The chemical problem at this site on the BrnT family toxin from Pseudomonadota is how to grip a short helix of mixed character. Valine, alanine and leucine side chains offer nonpolar surface to bury, but they sit among aspartates and lysines, whose charges need either water or a suitable partner. All the structures and binding effects described here are computational predictions, with no experimental measurement behind them.

Target sequence: MYVMFDPVKDVANLAKHGVALSFAEALEWAESWVWMDVRRDYGEDRQCALVPNGQRLYFVAFVDRGEVRRVISLRKANQREVKIYVDNN

Starting minibinder, 81 residues: NNQEVEPLSPEKKAQLKSMFQQLIAMIEKDPKMLKAMSKEQLAKMEELKNKVAAAETISPDLMREIKTVAQMLEAIEAAQQ

Structure prediction before any mutation:
């Protein structure tokens, strides 16, 4: 699995969330909780995940295409998301 | 605490400056992006490019301008699909 991202979105994400999209390569994807993003029709199969890195949990929006994972956004998970993750794992 | 964003560290600010400068350089060499931008959008991008180059640090005001221009560029990319 290879992480990929748009340079425009990478700048936007770092400025907005304090995390570069490249950090997705360091996430513990094997421990992820993944679901389909149905908030709108994106014209593609956009997914969301809660993914740990050490003692911290992250929210990621992405699209998979073969072995390539295109990361759209990445931020620290909020308290509600942490609770959901803990309750389901 | 569930603060969504902490102030950027000096290292993260330097990273942001470098990434922004690389992004602008890529756009300046991309005829499709340049053709899709209005004169006002090009001027806004150029003005911010110059401010970032002159800045010793990324102030909160400059950070907001970077966010705004990045969102502008995202919208232009989306319109070209």
């Amino acid at each position: 699995m290879y992480v990929m991202f748009d340079p425009v979105k990478d700048v936007a994400n770092l400025a907005k969330h304090g995390v570069a999209l490249s950090f997705a390569e360091a996430l513990e994807w094997a421990e992820s909780w993944v679901w389909m993003d149905v908030r709108r029709d994106y014209g593609e199969d956009r997914q969301c995940a809660l993914v740990p890195n050490g003692q911290r949990l992250y929210f990621v929006a992405f699209v998979d295409r073969g072995e390539v994972r295109r990361v759209i956004s990445l931020r620290k998970a909020n308290q509600r998301e942490v609770k959901i993750y803990v309750d389901n794992n | 605490n569930n603060q969504e964003v902490e102030p950027l560290s000096p290292e993260k600010k330097a990273q942001l400056k470098s990434m922004f400068q690389q992004l602008i350089a890529m756009i300046e060499k991309d005829p499709k992006m340049l053709k899709a931008m209005s004169k006002e959008q090009l001027a806004k991008m150029e003005e911010l490019k110059n401010k970032v180059a002159a800045a010793e640090t990324i102030s909160p005001d400059l950070m907001r301008e970077i966010k705004t221009v990045a969102q502008m560029l995202e919208a232009i990319e989306a319109a070209q699909q």

The target helix runs from P7 to H17, with D6 just before it and G18 in the loop after it. The binder meets it with helix 1 (K12, Q15, L16, M19, L23, M26), helix 4 (M63, K67, A70, L73, E74, E77) and the N-terminal loop (V5, L8). Every replacement is in the binder, and each mutant is compared with the parent, meaning the best design so far.

M19W+L23I is predicted to impair binding severely. In the parent, M19 lies against target D10, V11 and L14, while L23, a turn further along helix 1, covers target P7, V8 and V11. The mutant has no reliable bound arrangement. A bulky indole and a β-branched isoleucine may both fit this surface poorly, but their effects cannot be separated.

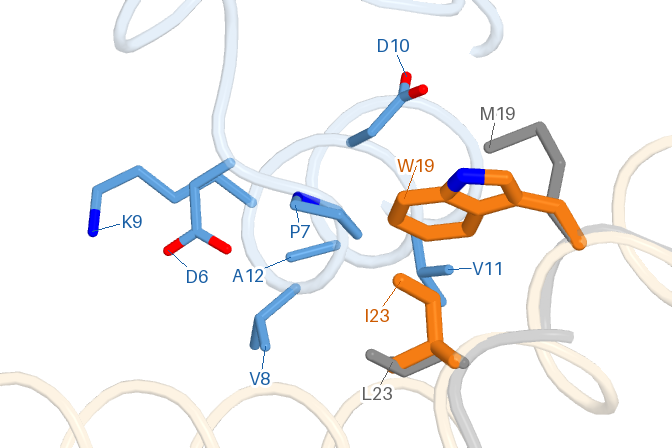
M19W+L23I laid onto the parent's pose beside target residues D6 to A12, with old side chains in gray, new ones in orange and target residues in blue. Only one of the repeated predictions is pictured each time, with dashes for its possible hydrogen bonds; the description keeps to bonds found in a majority of the models.

V5Y+L16W is strongly disfavored by the calculation. Binder V5 normally touches target H17, and L16 rests on target L14 and A15. With both enlarged to aromatics, the binder cannot be placed with confidence. Alanine lets a partner helix come close, so there may be little room for tryptophan opposite target A15.

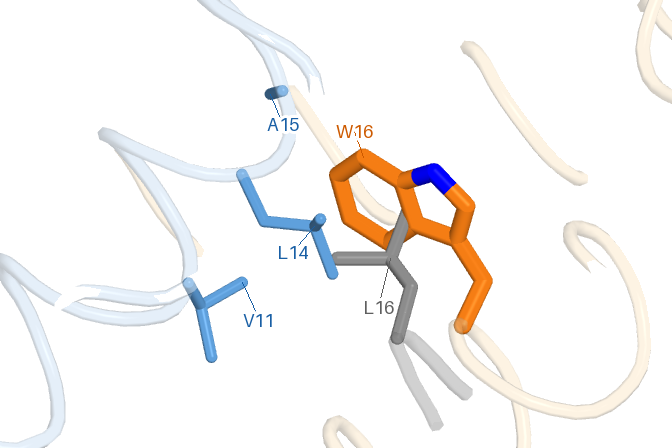
L16W with target V11, L14 and A15.

N2Q+M19I is predicted to weaken binding greatly. Binder N2 only grazes target N78, whereas M19 is in the middle of the interface. No dependable complex emerges to show the new contacts. Position 19 is the likelier cause, since isoleucine, though hydrophobic, is shorter than methionine and branches next to the backbone.

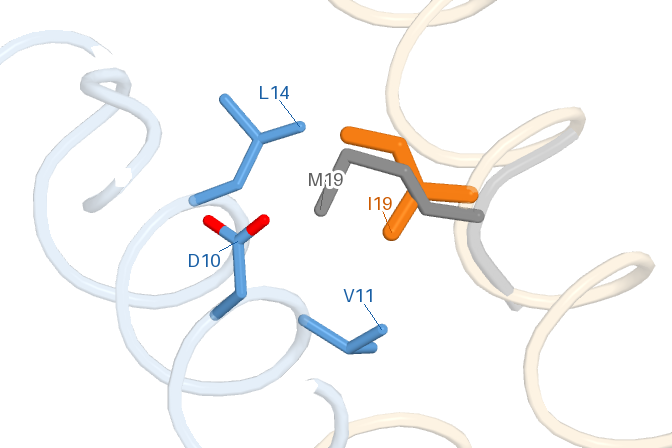
M19I with target D10, V11 and L14.

The calculation also heavily disfavors M19I+E77Q. Here I19 still meets target D10, V11 and L14, and binder F20 gains contact with target V11. On helix 4, Q77 stays against target V8 and removes a negative charge near target D6. These contacts do not explain the loss, though M19I is common to this mutant and the previous one.

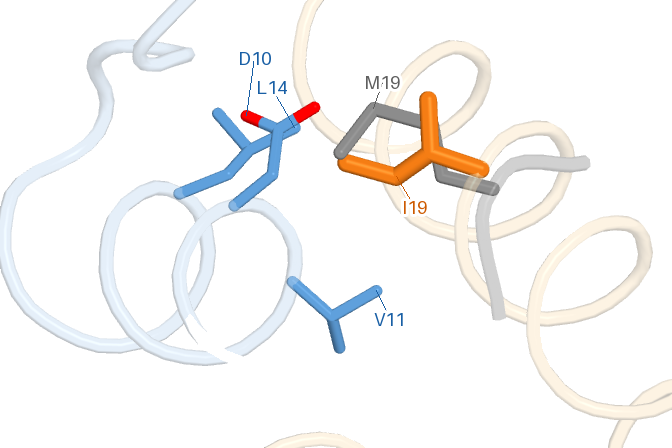
M19I in the M19I+E77Q mutant, beside target D10, V11 and L14.

M19F+L73Y is predicted to impair binding by a wide margin. It puts rings in place of the methionine over target D10, V11 and L14 and the helix 4 leucine on target V8. The resulting pose is uncertain. Flat, rigid side chains plausibly follow this surface less closely than the aliphatic ones do.

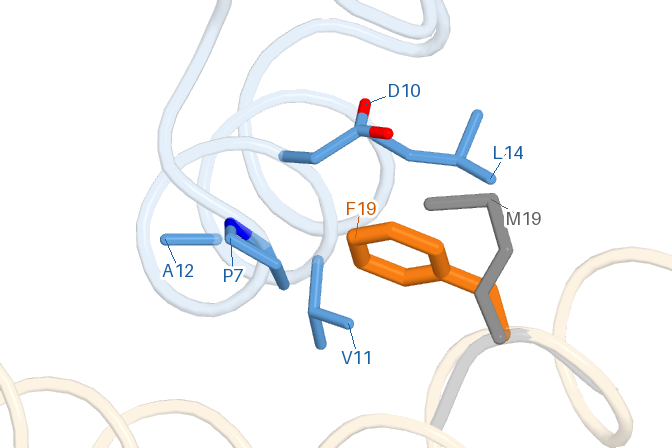
M19F laid onto the parent's pose, with target P7, D10, V11, A12 and L14.

L8F+L73H is sharply disfavored. Binder L8 covers target G18 in the parent, and L73 contacts target V8 at the opposite end of the site. The mutant gives no trustworthy complex. Histidine is probably a poorer partner for valine than leucine is, although the larger F8 could also contribute.

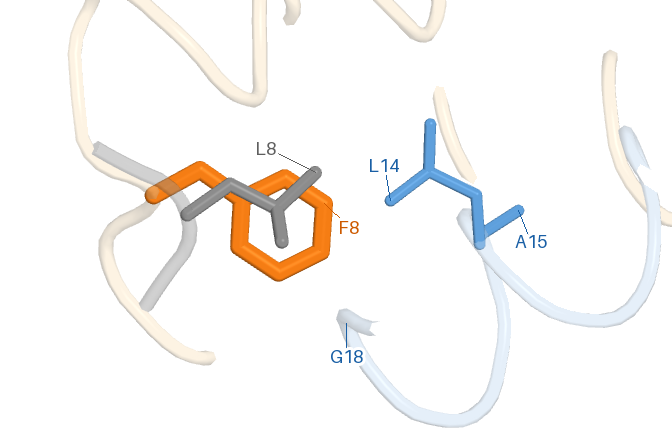
L8F laid onto the parent's pose, near target L14, A15 and G18.

N2D+I66V is predicted to leave binding about unchanged, and the parent is kept. Both positions are marginal in this pose. D2 loses the faint contact that N2 makes with target N78, and on helix 4, V66 brushes only target V11 where I66 brushes V11 and A15.

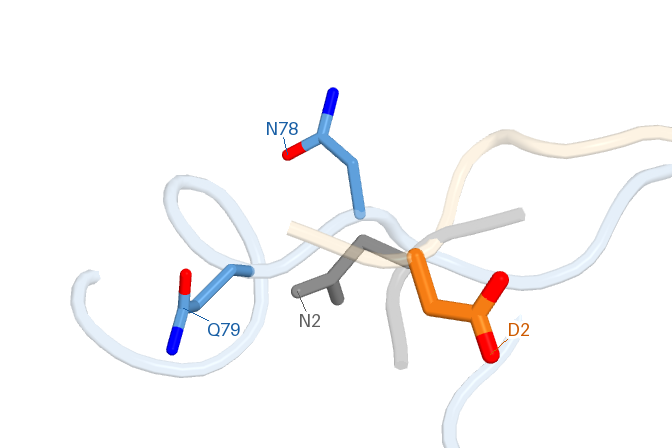
N2D with target N78 and Q79.

E74R+E77F is predicted to weaken binding drastically. Binder E74 lies against target V8 and K9 and forms a salt bridge with that lysine, while E77 sits on target V8 near D6. No convincing pose is found for the mutant. Turning an attractive charge pair into a repulsive one is a reasonable explanation, with the phenylalanine's share unknown.

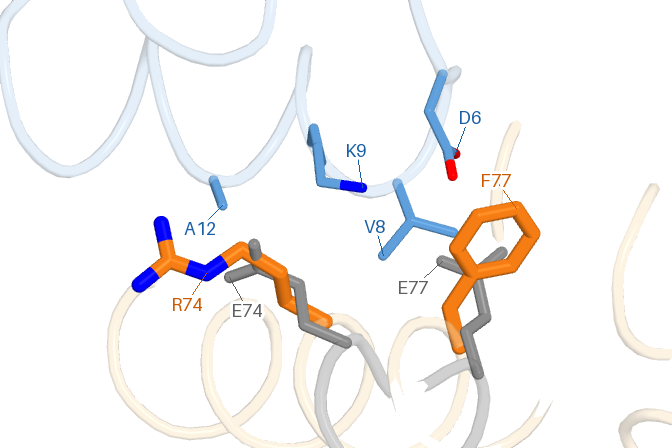
E74R+E77F with target D6, V8, K9 and A12.

L16Y+K67R is strongly disfavored by the calculation. The original residues approach target A15 from different helices, with L16 also touching target L14 and K67 touching target K16. Where the new side chains settle is unresolved. Arginine preserves the charge, so suspicion falls more on another aromatic at position 16.

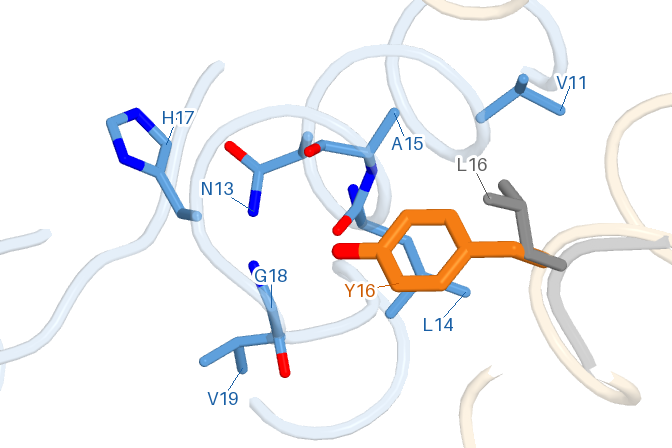
L16Y laid onto the parent's pose, among target V11, N13, L14, A15, H17, G18 and V19.

E4R+E6N is predicted to impair binding. In the binder's loop, E4 has no consistent partner and E6 only skims target K76, and neither new residue holds a contact. Direct packing explains little here. Removing two negative charges and adding a positive one might affect longer-range electrostatics.

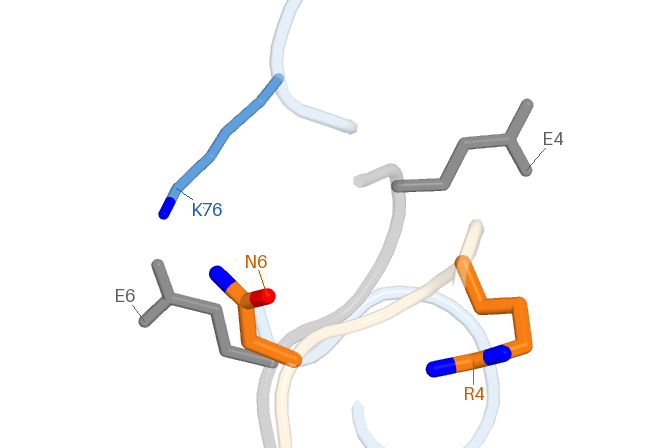
E4R+E6N with target K76.

For Q15M+E77H, binding is predicted to weaken greatly. Binder M15 rests on target L14 just as Q15 does. H77 keeps the contact with target V8 and trades the like-charge approach to target D6 for a hydrogen bond. The contacts leave this result unexplained, and they show why an added hydrogen bond is not enough to judge a mutant by.

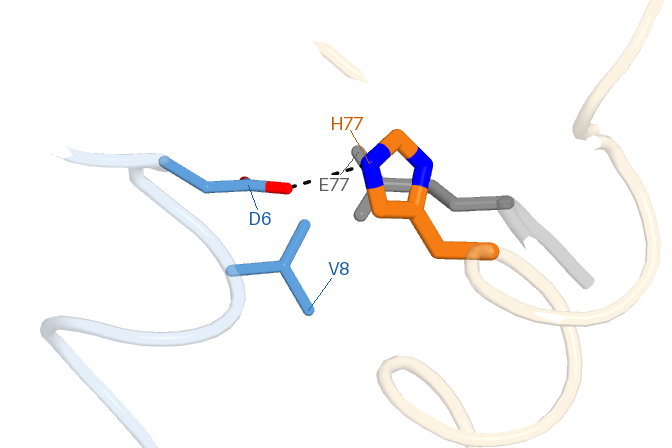
E77H with target D6 and V8.

The calculation disfavors V5I+L16A. I5 loses the contact V5 has with target H17, and A16 reaches target L14 but no longer A15. Binder A70 picks up target V11, apparently without compensating. Together with the aromatic replacements, this suggests that position 16 suits a side chain of about leucine's size.

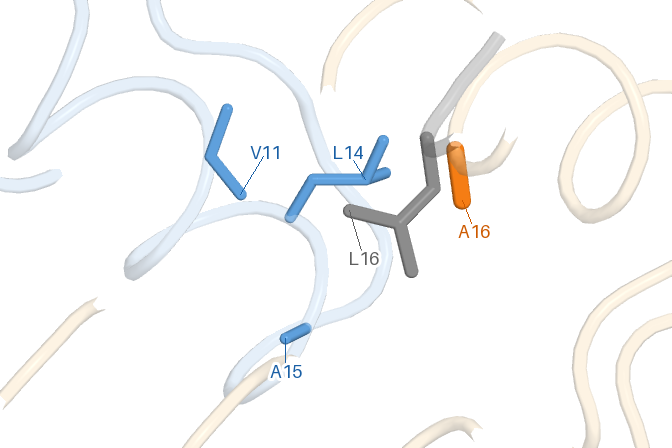
L16A with target V11, L14 and A15.

V5F+M19W is predicted to impair binding severely. The parent's contacts, V5 with target H17 and M19 with target D10, V11 and L14, give way to a complex too uncertain to interpret. Tryptophan at 19 has now fared badly with two different companions, which points toward a poor fit there.

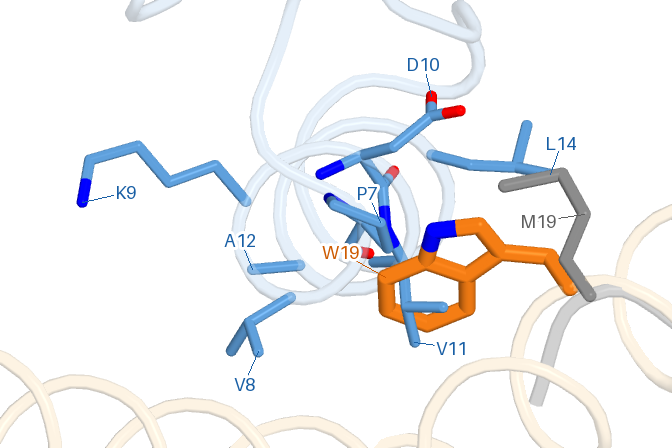
M19W laid onto the parent's pose, with target P7 to A12 and L14.

N2D+V5D is predicted to improve binding, and it becomes the parent. Binder D2 now settles against target N78, which N2 only grazes, while D5 gives up the valine's contact with target H17 and finds no lasting substitute. A more acidic loop may suit the basic residues around target N78, in keeping with E4R+E6N. However, N2D brings no gain alongside I66V, so neither replacement can take the credit alone.

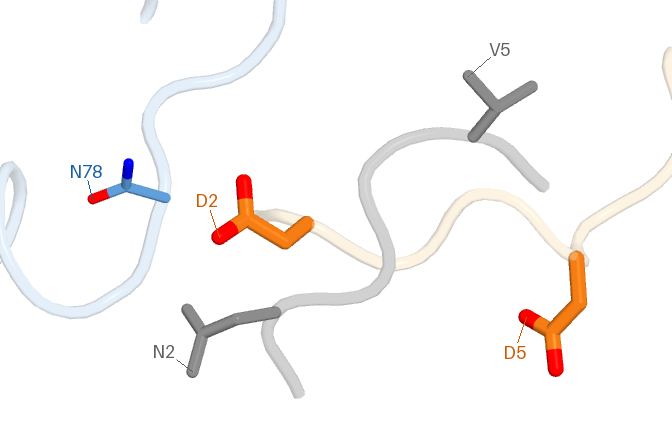
N2D+V5D near target N78, with the previous binder laid onto the new pose.

L16M+M19Y is heavily disfavored relative to this new parent. Both replaced residues lie on target L14, with L16 also covering target A15 and M19 covering target D10 and V11. The mutant cannot be positioned reliably. Tyrosine continues the pattern of aromatics at 19, so little can be concluded about methionine at 16.

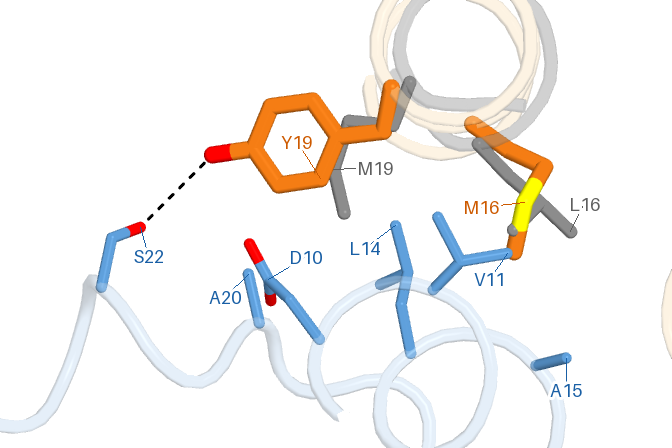
L16M+M19Y with target D10, V11, L14, A15, A20 and S22.

M19V+E74I is predicted to weaken binding by a large amount. Binder V19 retains only target V11, losing D10 and L14. I74 still lies against target V8 and K9 but cannot form the salt bridge. Shorter reach on helix 1 and the missing charge on helix 4 are both plausible costs.

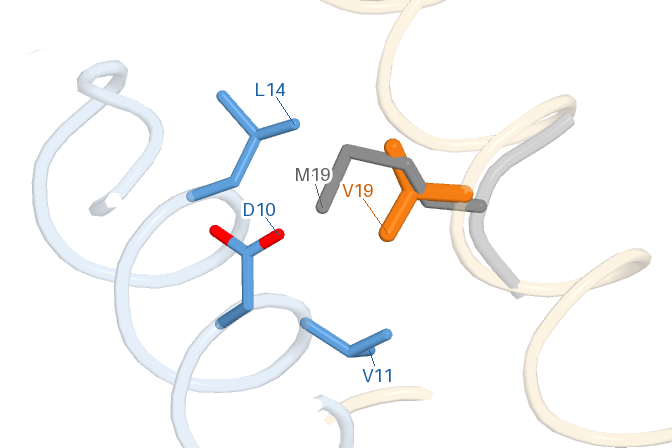
M19V with target D10, V11 and L14.

E6M+K12S is disfavored by the calculation. Binder position 6 has no persistent contact before or after. K12, however, donates a hydrogen bond to the backbone of target G18, and the much shorter serine only brushes target L14 and G18. Losing that bond probably matters, though the loop also loses a negative charge.

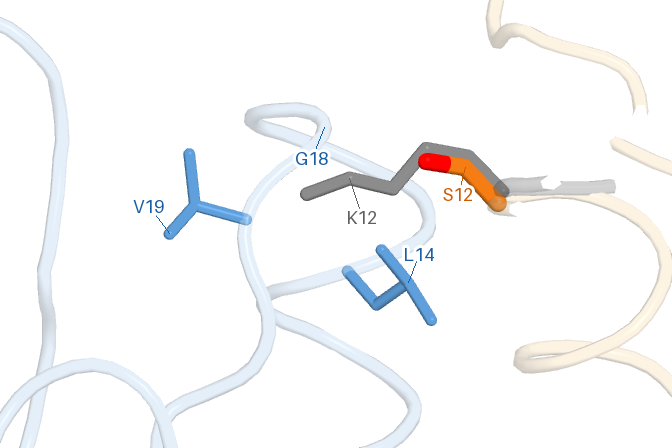
K12S with target L14, G18 and V19.

D5V+K67L is predicted to strengthen binding, and both replacements are kept along with D2. On helix 4, the parent's K67 touches target A15, whereas L67 lies against target A12 and K16. Leucine may suit the alanine methyl and the lysine's hydrocarbon stem while removing a positive charge near that lysine.

The restored V5 now rests on target A15, where D5 has no stable partner. Binder E6 also gains a backbone-to-backbone hydrogen bond with target A15 and contacts with target H17 and G18. The loop thus appears to close over the end of the target helix, although the contributions of the two replacements are not separated.

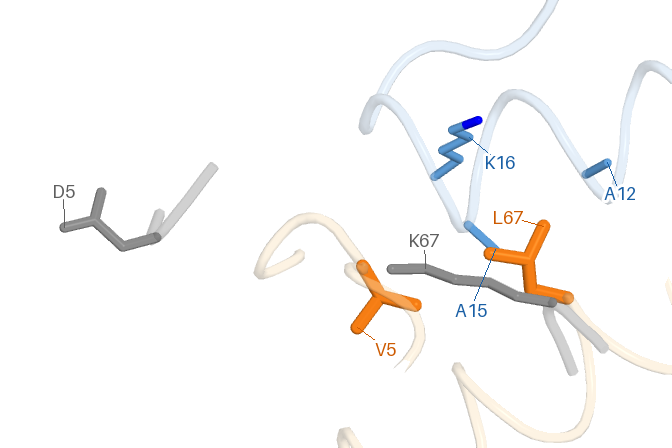
D5V+K67L with target A12, A15 and K16.

This mutant is the best design overall, and its predicted binding is far better than that of the start. Because position 5 returns to valine, the net change is N2D+K67L.

Final sequence: NDQEVEPLSPEKKAQLKSMFQQLIAMIEKDPKMLKAMSKEQLAKMEELKNKVAAAETISPDLMREILTVAQMLEAIEAAQQ

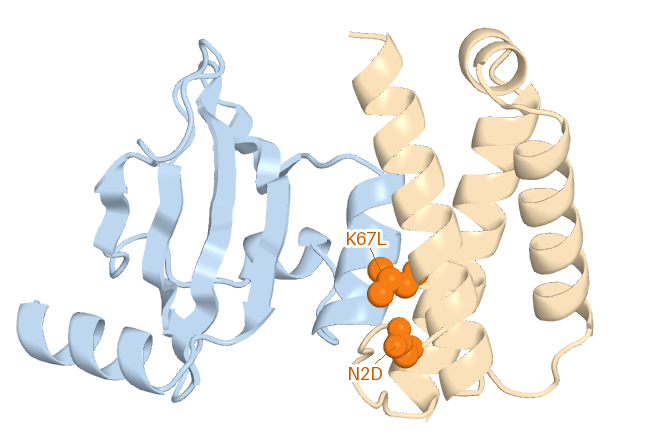
The whole final complex, with the target in pale blue, the binder in pale orange and side chains that differ from the start as orange spheres.

The final interface is modelled with confidence, but since every mutant carries two replacements, preferences at single positions remain inferences. In the middle of the site, the predictions favor aliphatic side chains of closely matched shape. Binder position 19 does best as a flexible, unbranched methionine, which in the final complex spans target D10, V11, L14 and A20. Around it, leucines at 16, 23 and 73 cover the target's nonpolar face from P7 to A15, supported by binder M26, M63 and A70. The best design extends that surface with leucine at 67, facing target A12 and K16.

At the edges, the predictions favor keeping binder E74 paired with target K9, and binder K12 within reach of the target G18 backbone. They also favor an acidic N-terminal loop in which V5, E6 and L8 lie over the end of the target helix. The things to avoid are aromatic or β-branched residues at 19, aromatics or alanine at 16, rings at 73, and loss of the negative charge at 74. Binder E77 is best left alone on this evidence, because despite its closeness to target D6, every mutant that replaces it is strongly disfavored by the calculation.